A glutamine on a β-strand, bordered by helices and short loops, marked the site addressed here on a glutaredoxin domain-containing protein from malvids. The binder was a nanobody. All structures and outcomes described are model predictions rather than experimental findings.

Target sequence: MEKISKLLEDKPVVIFSMTSCCMSHTIKSLISGYGANPTVYELDEMSNGSEIERALVELGCNPTVPAVFIGQQLIGGANQLMSLQVRNQLGSVLRRAGAIWI

Starting nanobody, numbered sequentially rather than by an antibody scheme: QVQLQESGGGLVQAGGSLRLSCAASRSINRISYMNWYRQPPGMQRELVATINQVGFTDYADSVKGRFTISRDRARNTVYLQMNSLKPEDTGVYYCNAENKPPGADDTENYWGQGTQVTVSS

Co-folded model of the target and the binder:
Amino acid sequence: MEKISKLLEDKPVVIFSMTSCCMSHTIKSLISGYGANPTVYELDEMSNGSEIERALVELGCNPTVPAVFIGQQLIGGANQLMSLQVRNQLGSVLRRAGAIWI
Amino acid sequence: QVQLQESGGGLVQAGGSLRLSCAASRSINRISYMNWYRQPPGMQRELVATINQVGFTDYADSVKGRFTISRDRARNTVYLQMNSLKPEDTGVYYCNAENKPPGADDTENYWGQGTQVTVSS
């Protein structure tokens, strides 16, 4: 858990992913389209990636990736992010987190 | 459903310390925020400290530098370490679990029964 909080520090948008996860590109493009700058961690390229995966499971992530954090809060995976988009709520969530300033 | 039980309150002299505990009936790993509130005599309940799901903390200005919120995930317990206590810190302290699961419309709130803290001068 402490490793996750370190990775979120001073980063308004964080996406945990793996290089094989095609949904990460879609999610990154959607968030970038609002003018945010998401930070993406590819767990299969990190030496402690397995530790982070276990922590994400403990936080309730299923599937484990992609896991999206905005404003240091777990939003969830692709389904939860797309739900915010469909309800026109993603922009306000990003603004409250300081990810965008308009 | 989560049940919360506070303990550790009592009478202490000004300048002293107390450590409050809040035991949860189940895992707190998926709870969005664990909070401490207090209700001073004759006043409204106010937020004192918060710790989010991943460990980021925040504090009321009146307690910054004196109070520390922490969590033991293995014991499903949240703590409030209160140092340099002042008479104005007197009140009933409540543990609160504030949960908004990803994609949920409503926020769920669970409260403990409270523990009395009295700081004498």
């Amino acid at each position: 858990m402490e490793k996750i909080s370190k990775l979120l520090e001073d980063k308004p948008v964080v996406i945990f992913s793996m290089t094989s996860c095609c949904m990460s590109h879609t999610i990154k493009s959607l968030i970038s389209g609002y003018g945010a700058n998401p930070t993406v961690y590819e767990l299969d390229e990190m030496s402690n990636g397995s530790e982070i995966e276990r922590a994400l499971v403990e936080l309730g992530c299923n599937p484990t990736v992609p896991a999206v954090f905005i404003g240091q809060q777990l939003i969830g995976g692709a389904n939860q992010l797309m739900s915010l988009q469909v309800r026109n709520q993603l922009g306000s969530v990003l603004r409250r987190a300081g990810a965008i300033w308009i | 459903q989560v049940q919360l039980q506070e303990s550790g309150g009592g009478l202490v002299q000004a300048g002293g310390s107390l450590r409050l505990s809040c035991a949860a009936s189940r895992s707190i790993n998926r709870i969005s925020y664990m909070n401490w509130y207090r209700q001073p005599p004759g006043m409204q309940r106010e937020l004192v400290a918060t710790i989010n799901q991943v460990g980021f903390t925040d504090y009321a200005d009146s307690v910054k530098g004196r109070f520390t919120i922490s969590r033991d995930r293995a014991r499903n317990t949240v703590y409030l370490q209160m140092n340099s206590l002042k008479p104005e810190d007197t009140g009933v302290y409540y543990c609160n679990a504030e949960n908004k699961p990803p994609g949920a419309d409503d926020t769920e709130n669970y409260w403990g029964q409270g523990t009395q803290v009295t700081v004498s001068s």

Initially, nanobody Tyr33 hydrogen-bonded to that glutamine, target Gln73, while Asn52 and Gln53 of CDR2 bonded to the backbones of target Gln72 and Leu59. Each mutant was made from, and compared with, the best design so far, called the reference. Mutations always refer to the nanobody.

Predicted binding after Val54Tyr/Phe56Lys/Pro102Ile was far worse than that of the reference. Val54 had packed against target Ile4, Leu8 and Leu59, Phe56 against Ser5, Leu8, Glu9 and Gln72, and CDR3 Pro102 against Ile75 and Gln80. The mutant could not be placed reliably. Added bulk and charge in CDR2 may have suited this partly hydrophobic surface poorly.

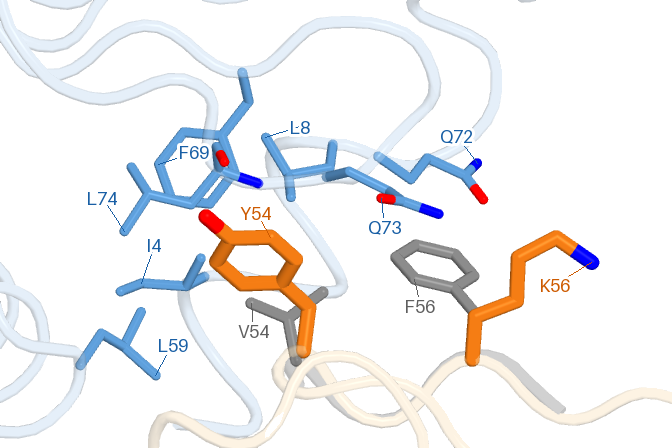
Val54Tyr/Phe56Lys, laid onto the earlier pose near target Ile4, Leu8, Leu59 and Gln72, with old side chains gray, new ones orange and target residues blue. The close-ups each come from a single predicted structure, whose polar contacts are dashed; the text goes by what most predictions agree on, which may be fewer bonds.

The Asn29Leu/Arg30Gly change in CDR1 was predicted to hurt binding severely. Asn29 had only grazed target Glu58 and Leu59, whereas Arg30 had rested on Leu59 and Gly60. No dependable pose emerged, perhaps because glycine removed that packing and loosened the loop.

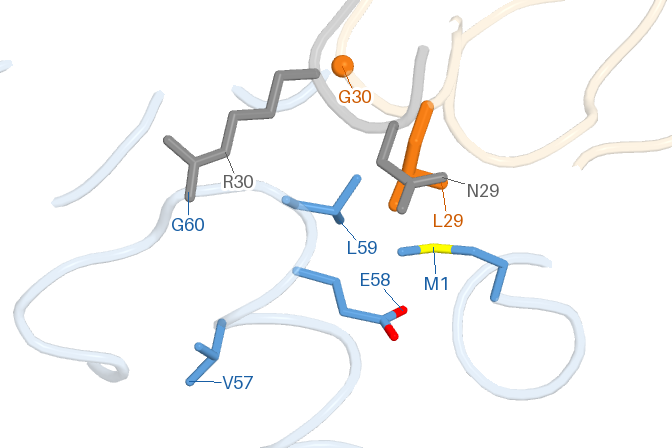
Asn29Leu/Arg30Gly beside target Glu58, Leu59 and Gly60.

The predicted effect of Tyr33Gln/Val54Phe/Asp105Glu was much weaker binding. These mutations altered the partner of target Gln73, enlarged a packing residue in CDR2 and lengthened the CDR3 acid paired with target Arg87. The resulting complex was too uncertain to show which mattered.

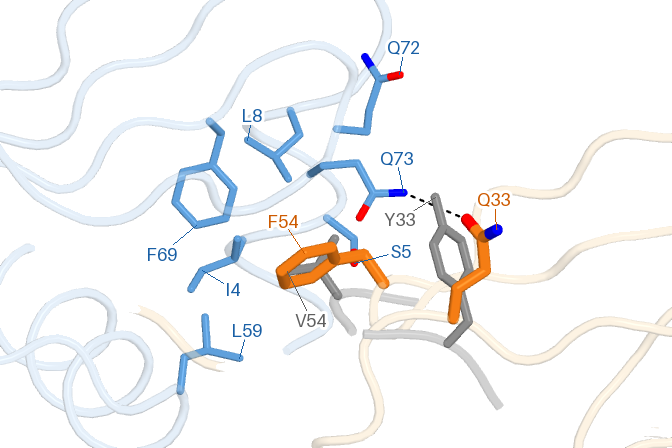
Val54Phe and Tyr33Gln near target Ile4, Leu8, Leu59 and Gln73.

The Asn52Val mutant showed greatly reduced binding in the model and had no trustworthy pose. Valine cannot make the side-chain hydrogen bond that Asn52 had formed with the backbone of target Gln72. As this was a lone mutation, it suggested that the bond helped anchor CDR2.

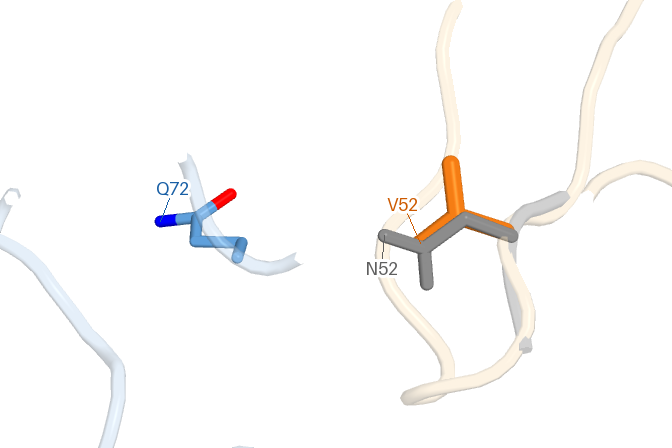
Asn52Val, laid onto the earlier pose beside target Gln72.

With Ser32His/Ala104Thr, the nanobody was predicted to grip the target better, and this mutant became the reference. Neither original residue had made steady contact. His32 in CDR1 now brushed target Gln73, and Thr104 in CDR3 brushed Arg87, while Tyr33 lost its bond and packing with Gln73. These contacts did not readily explain the gain.

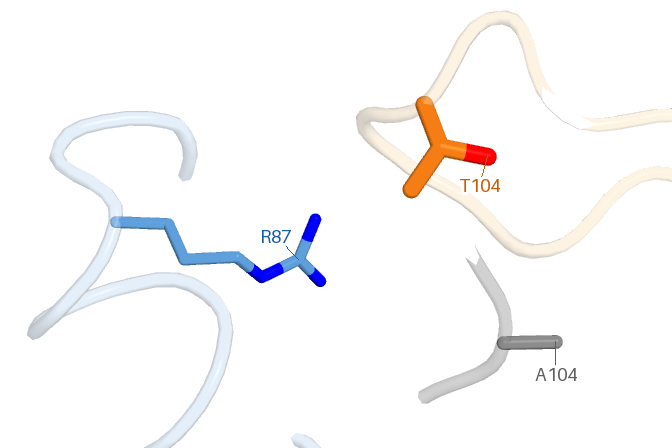
Ala104Thr near target Arg87, with the old binder laid onto the new pose.

Between the reference and the Tyr33His/Pro102Ile mutant, neither was the better predicted binder, so the reference stayed. Histidine, like tyrosine at this stage, only skimmed target Gln73. Ile102 kept proline's contacts with Gln73 and Ile75 and added Leu84 and Val93, and the nanobody's Gly103 backbone bonded to Arg87. The wider hydrophobic contact brought no evident net benefit.

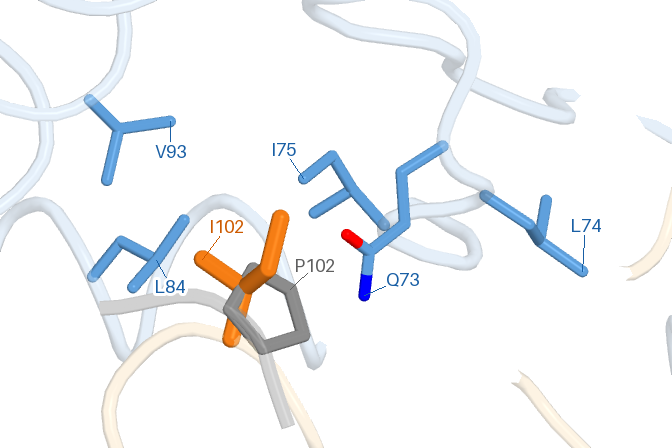
Pro102Ile among target Gln73, Ile75, Leu84 and Val93.

Computed binding after Arg30Gln/Lys100Gly/Pro102Thr was better than that of the reference, and all three mutations were carried forward. Gln30 packed on target Leu59 as well as Gly60. The backbone hydrogen bond to target Gln73 passed from position 100 to Thr102, which, unlike proline, has a backbone NH. Nanobody His32 also bonded to the Leu74 backbone, Pro101 settled on Ile75, and Val54 reached Ser5. Together, the mutations may have let the loops fit the target strand more closely.

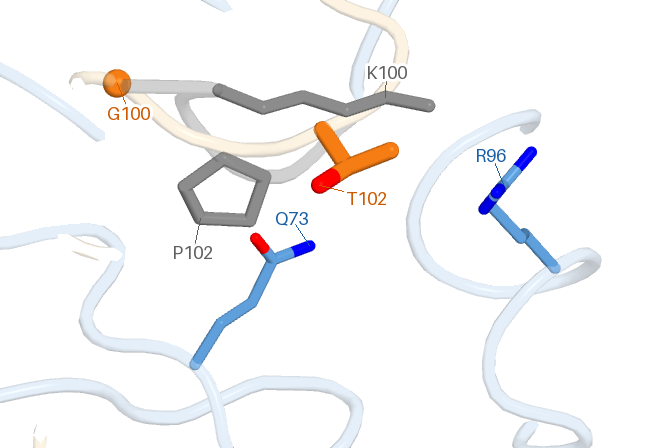
Pro102Thr/Lys100Gly near target Gln73 and Arg96, with the old binder laid onto the new pose.

The Thr107Val/Asn109Ser change helped predicted binding and was retained. Neither CDR3 position touched the target steadily before or after, so any effect was presumably indirect, perhaps through loop shape.

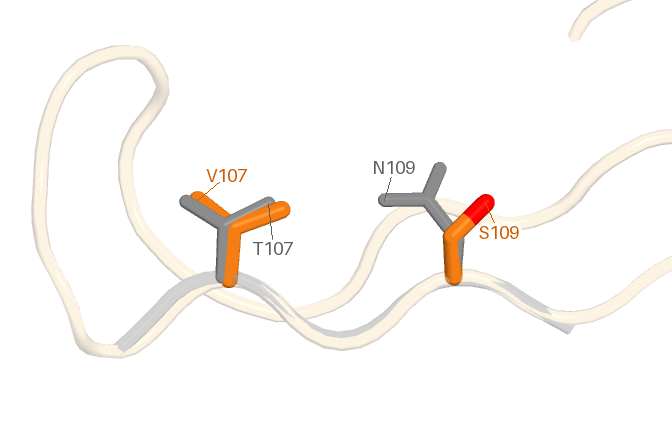
Thr107Val/Asn109Ser, with no target residue close enough to be drawn.

The expected effect of Glu98Gln was stronger binding, making this mutant the reference. Neither residue at this CDR3 position made steady target contact, but nanobody Tyr33 regained its hydrogen bond to target Gln73, and Pro101 packed against the same glutamine. Removing the charge may have helped the neighboring loops settle.

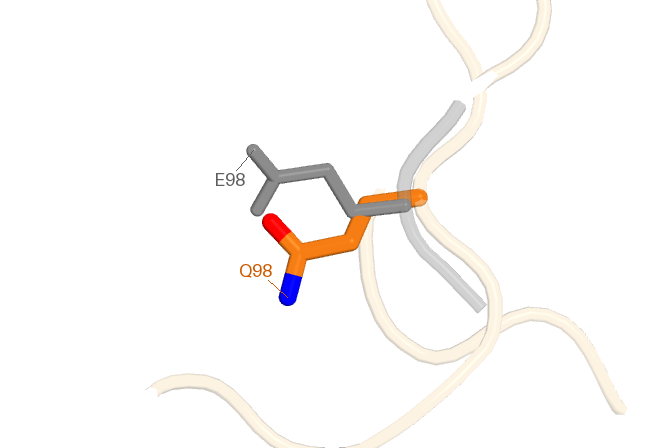
Glu98Gln, with no target residue near enough to be shown.

The Gln30Ile/Phe56Gln/Pro101Leu mutant showed sharply reduced predicted binding. Ile30 kept only a light touch on target Leu59. Gln56 bonded to Ser5 and Gln72 but gave up the ring's packing on Leu8 and Glu9, while Leu101 additionally reached Leu84. Nanobody Tyr33, Asn52 and Gln53 all lost their hydrogen bonds, which the new contacts apparently could not offset.

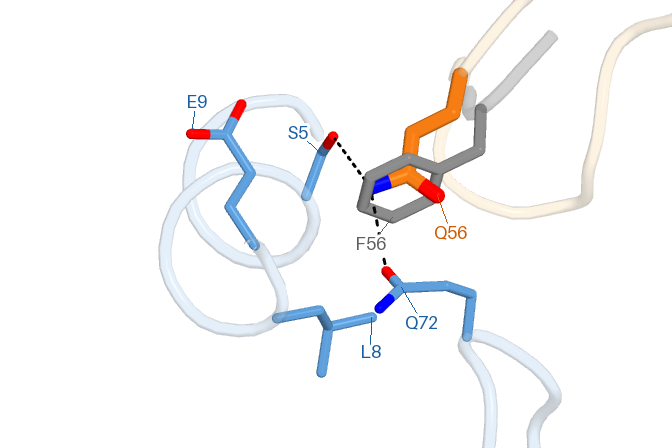
Phe56Gln beside target Ser5, Leu8, Glu9 and Gln72.

With Tyr33Glu, the modelled nanobody gripped the target less well. The shorter, charged glutamate scarcely reached target Gln73, to which tyrosine had bonded, and nanobody Pro101 lost its packing there. Thr102 gained a bond to Gln73 and Val54 a contact with Leu8, but tyrosine's reach seemed to matter more.

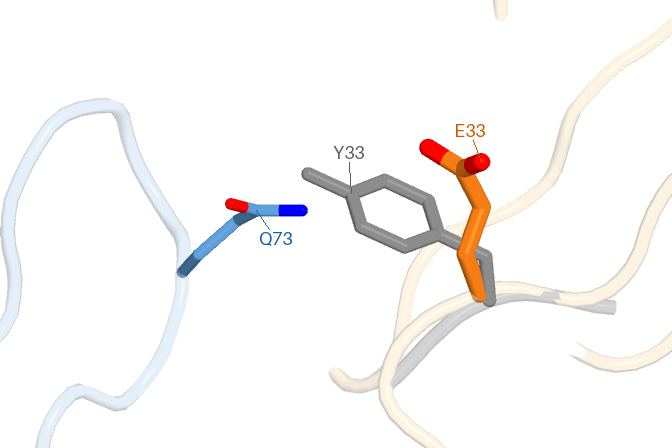
Tyr33Glu beside target Gln73.

Of the reference and the Val54Phe/Asp105Tyr mutant, the reference was by far the better predicted binder. By now Val54 sat against target Ile4, Ser5 and Phe69, and Asp105 bonded to Gln89 through both backbone and side chain. The mutant found no convincing pose, and either new ring could have crowded its site.

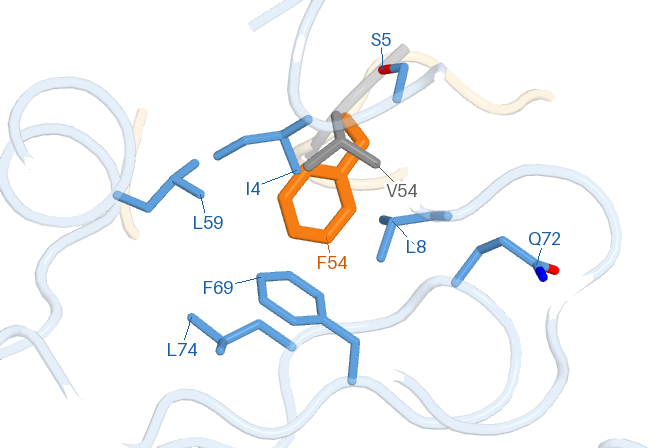
Val54Phe near target Ile4, Ser5, Leu8 and Phe69.

Predicted binding after Asn52Thr/Thr102Ser was worse than that of the reference. Ser102 preserved the backbone bond to target Gln73, whereas Thr52 lost the bond to Gln72 and made no steady contact. Taken with Asn52Val, this suggested that short, β-branched residues could not replace the asparagine amide.

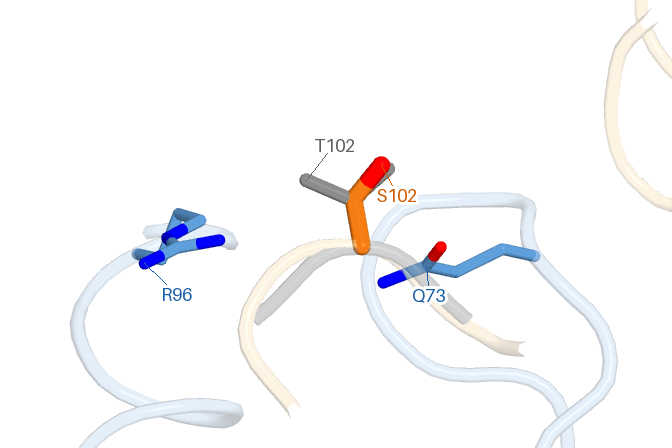
Thr102Ser near target Gln73 and Arg96.

The Asn29Ser/His32Ser change hurt computed binding badly. Ser29 turned a glancing contact with target Glu58 into a hydrogen bond, and the nanobody's framework Arg73 formed a salt bridge with that glutamate. However, Ser32 lacked histidine's bond to the target Leu74 backbone. At target Gln73, nanobody Gly100 and Thr102 gained bonds while Tyr33 and Pro101 lost their hold. The original contacts along the strand were probably worth more than those gained.

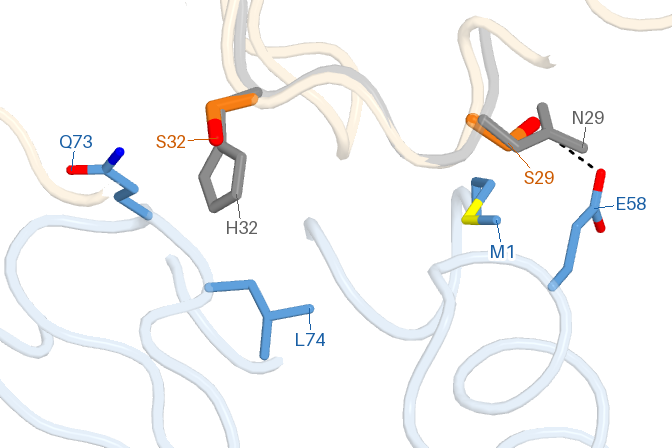
Asn29Ser/His32Ser near target Met1, Glu58, Gln73 and Leu74.

The computed effect of Gln30Tyr/Gln53Glu/Asp105Gln was far weaker binding, with no reliable placement. Gln30 and Gln53 had both packed on target Leu59, and Gln53 had bonded to its backbone. Glutamate lacks the amide's hydrogen-bond donor and would bring negative charge near target Glu58, although the bulkier Tyr30 or disturbed bonding to target Gln89 could also have contributed.

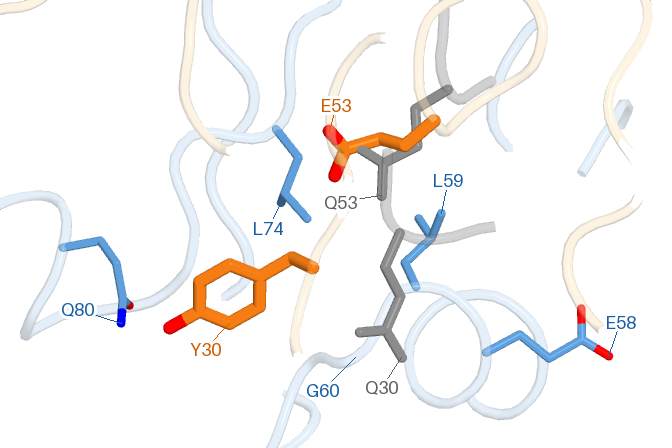
Gln53Glu and Gln30Tyr near target Glu58, Leu59 and Gly60.

The Asn29Pro/Asp105Ala mutant showed much poorer predicted binding, and its pose was unresolved. Alanine could not supply the side-chain bond to target Gln89, while proline, replacing a residue with only faint contacts, may have distorted CDR1.

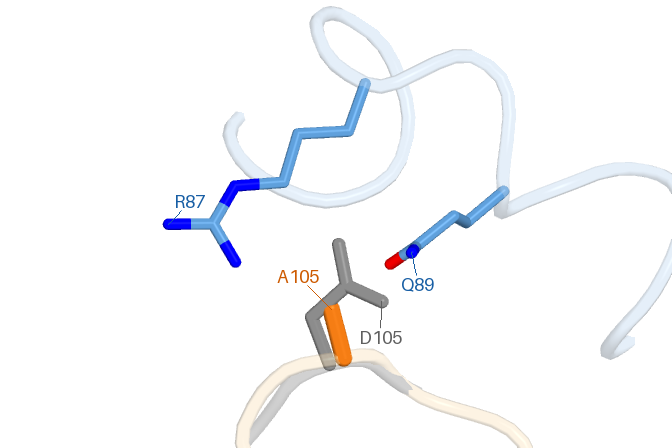
Asp105Ala near target Arg87 and Gln89.

With Asn29Ala/Val54Tyr, the nanobody was expected to grip the target far worse, and no credible complex was obtained. Tyrosine may have been too large for valine's place against target Ile4, Ser5 and Phe69, but losing Asn29 could also have mattered.

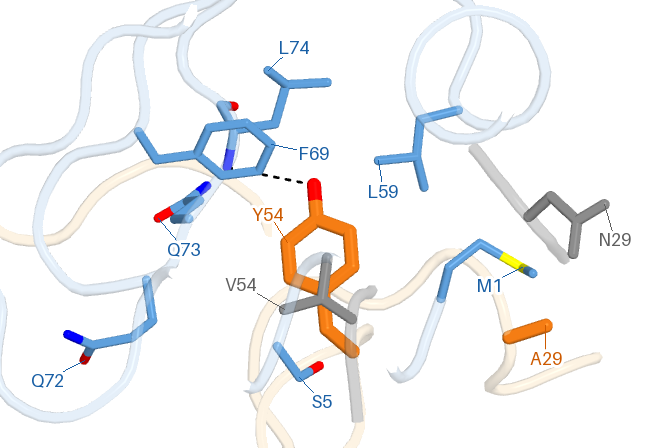
Val54Tyr and Asn29Ala near target Met1, Ser5, Leu59 and Phe69.

Between the reference and the His32Arg/Tyr33Phe/Phe56Val mutant, the prediction strongly favored the reference. Arg32 kept the bond to the target Leu74 backbone, but Phe33, lacking a hydroxyl, could only pack on Gln73. Val56 retained target Gln72 while losing Ser5, Leu8 and Glu9. The lost hydrogen bond and smaller packing surface were both plausible causes.

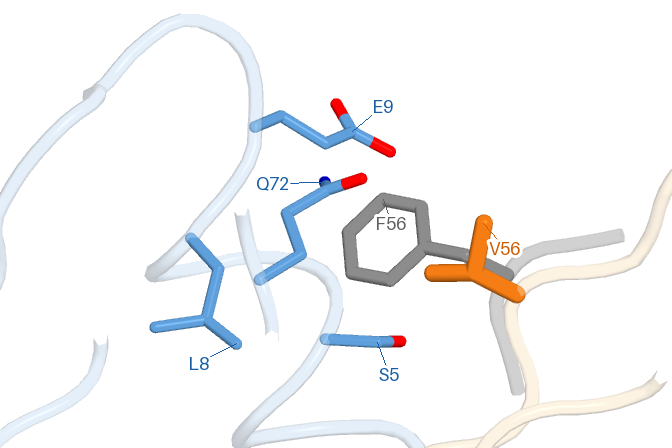
Phe56Val beside target Ser5, Leu8, Glu9 and Gln72.

Modelled binding after Tyr33Phe/Val54Leu/Phe56Leu was far worse than that of the reference. Phe33 again packed on target Gln73 without bonding, Leu54 lost Phe69, and Leu56 merely grazed Ser5 and Gln72. Nanobody Asn52 also lost its bond to Gln72, suggesting that hydrophobicity without the original shapes did not keep CDR2 seated.

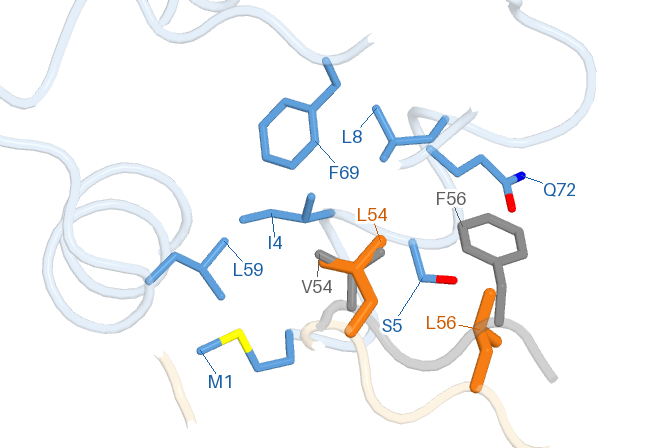
Val54Leu/Phe56Leu near target Ile4, Ser5, Leu8, Phe69 and Gln72.

The best design overall was the reference established by Glu98Gln, carrying Arg30Gln/Ser32His/Glu98Gln/Lys100Gly/Pro102Thr/Ala104Thr/Thr107Val/Asn109Ser. It was predicted to bind far better than the starting nanobody, with a confidently modelled interface.

Final sequence: QVQLQESGGGLVQAGGSLRLSCAASRSINQIHYMNWYRQPPGMQRELVATINQVGFTDYADSVKGRFTISRDRARNTVYLQMNSLKPEDTGVYYCNAQNGPTGTDDVESYWGQGTQVTVSS

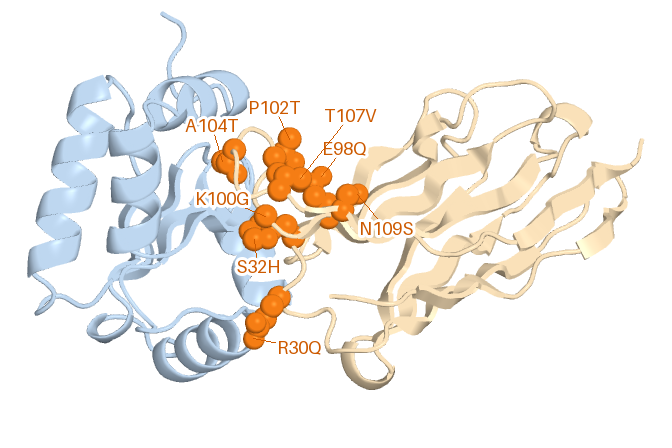
The final complex, with the target pale blue, the nanobody pale orange and side chains that differ from the start as orange spheres.

Overall, the predictions favored a binder that hydrogen-bonded along target Gln72, Gln73 and Leu74, using an amide at nanobody position 52, a tyrosine hydroxyl at 33, the backbone at 102 and a histidine at 32. Around this, they favored compact Val54 against target Ile4, Ser5 and Phe69, aromatic Phe56 across Ser5, Leu8, Glu9 and Gln72, and glutamines at 30 and 53 against Leu59. In the preferred CDR3, Pro101 and Thr104 covered target Ile75 and Leu84, Asp105 bonded to Gln89, Asp106 paired with Arg87, and position 98 was uncharged.

Single mutations argued against valine at nanobody position 52 and glutamate at 33. Enlarging Val54 or replacing Asn29, Phe56 or Asp105 was also consistently disfavored, although only ever tested alongside other mutations. New contacts did not improve predicted binding when they came at the cost of the Asn52 bond or the combined hold of His32 and Tyr33 on the target strand.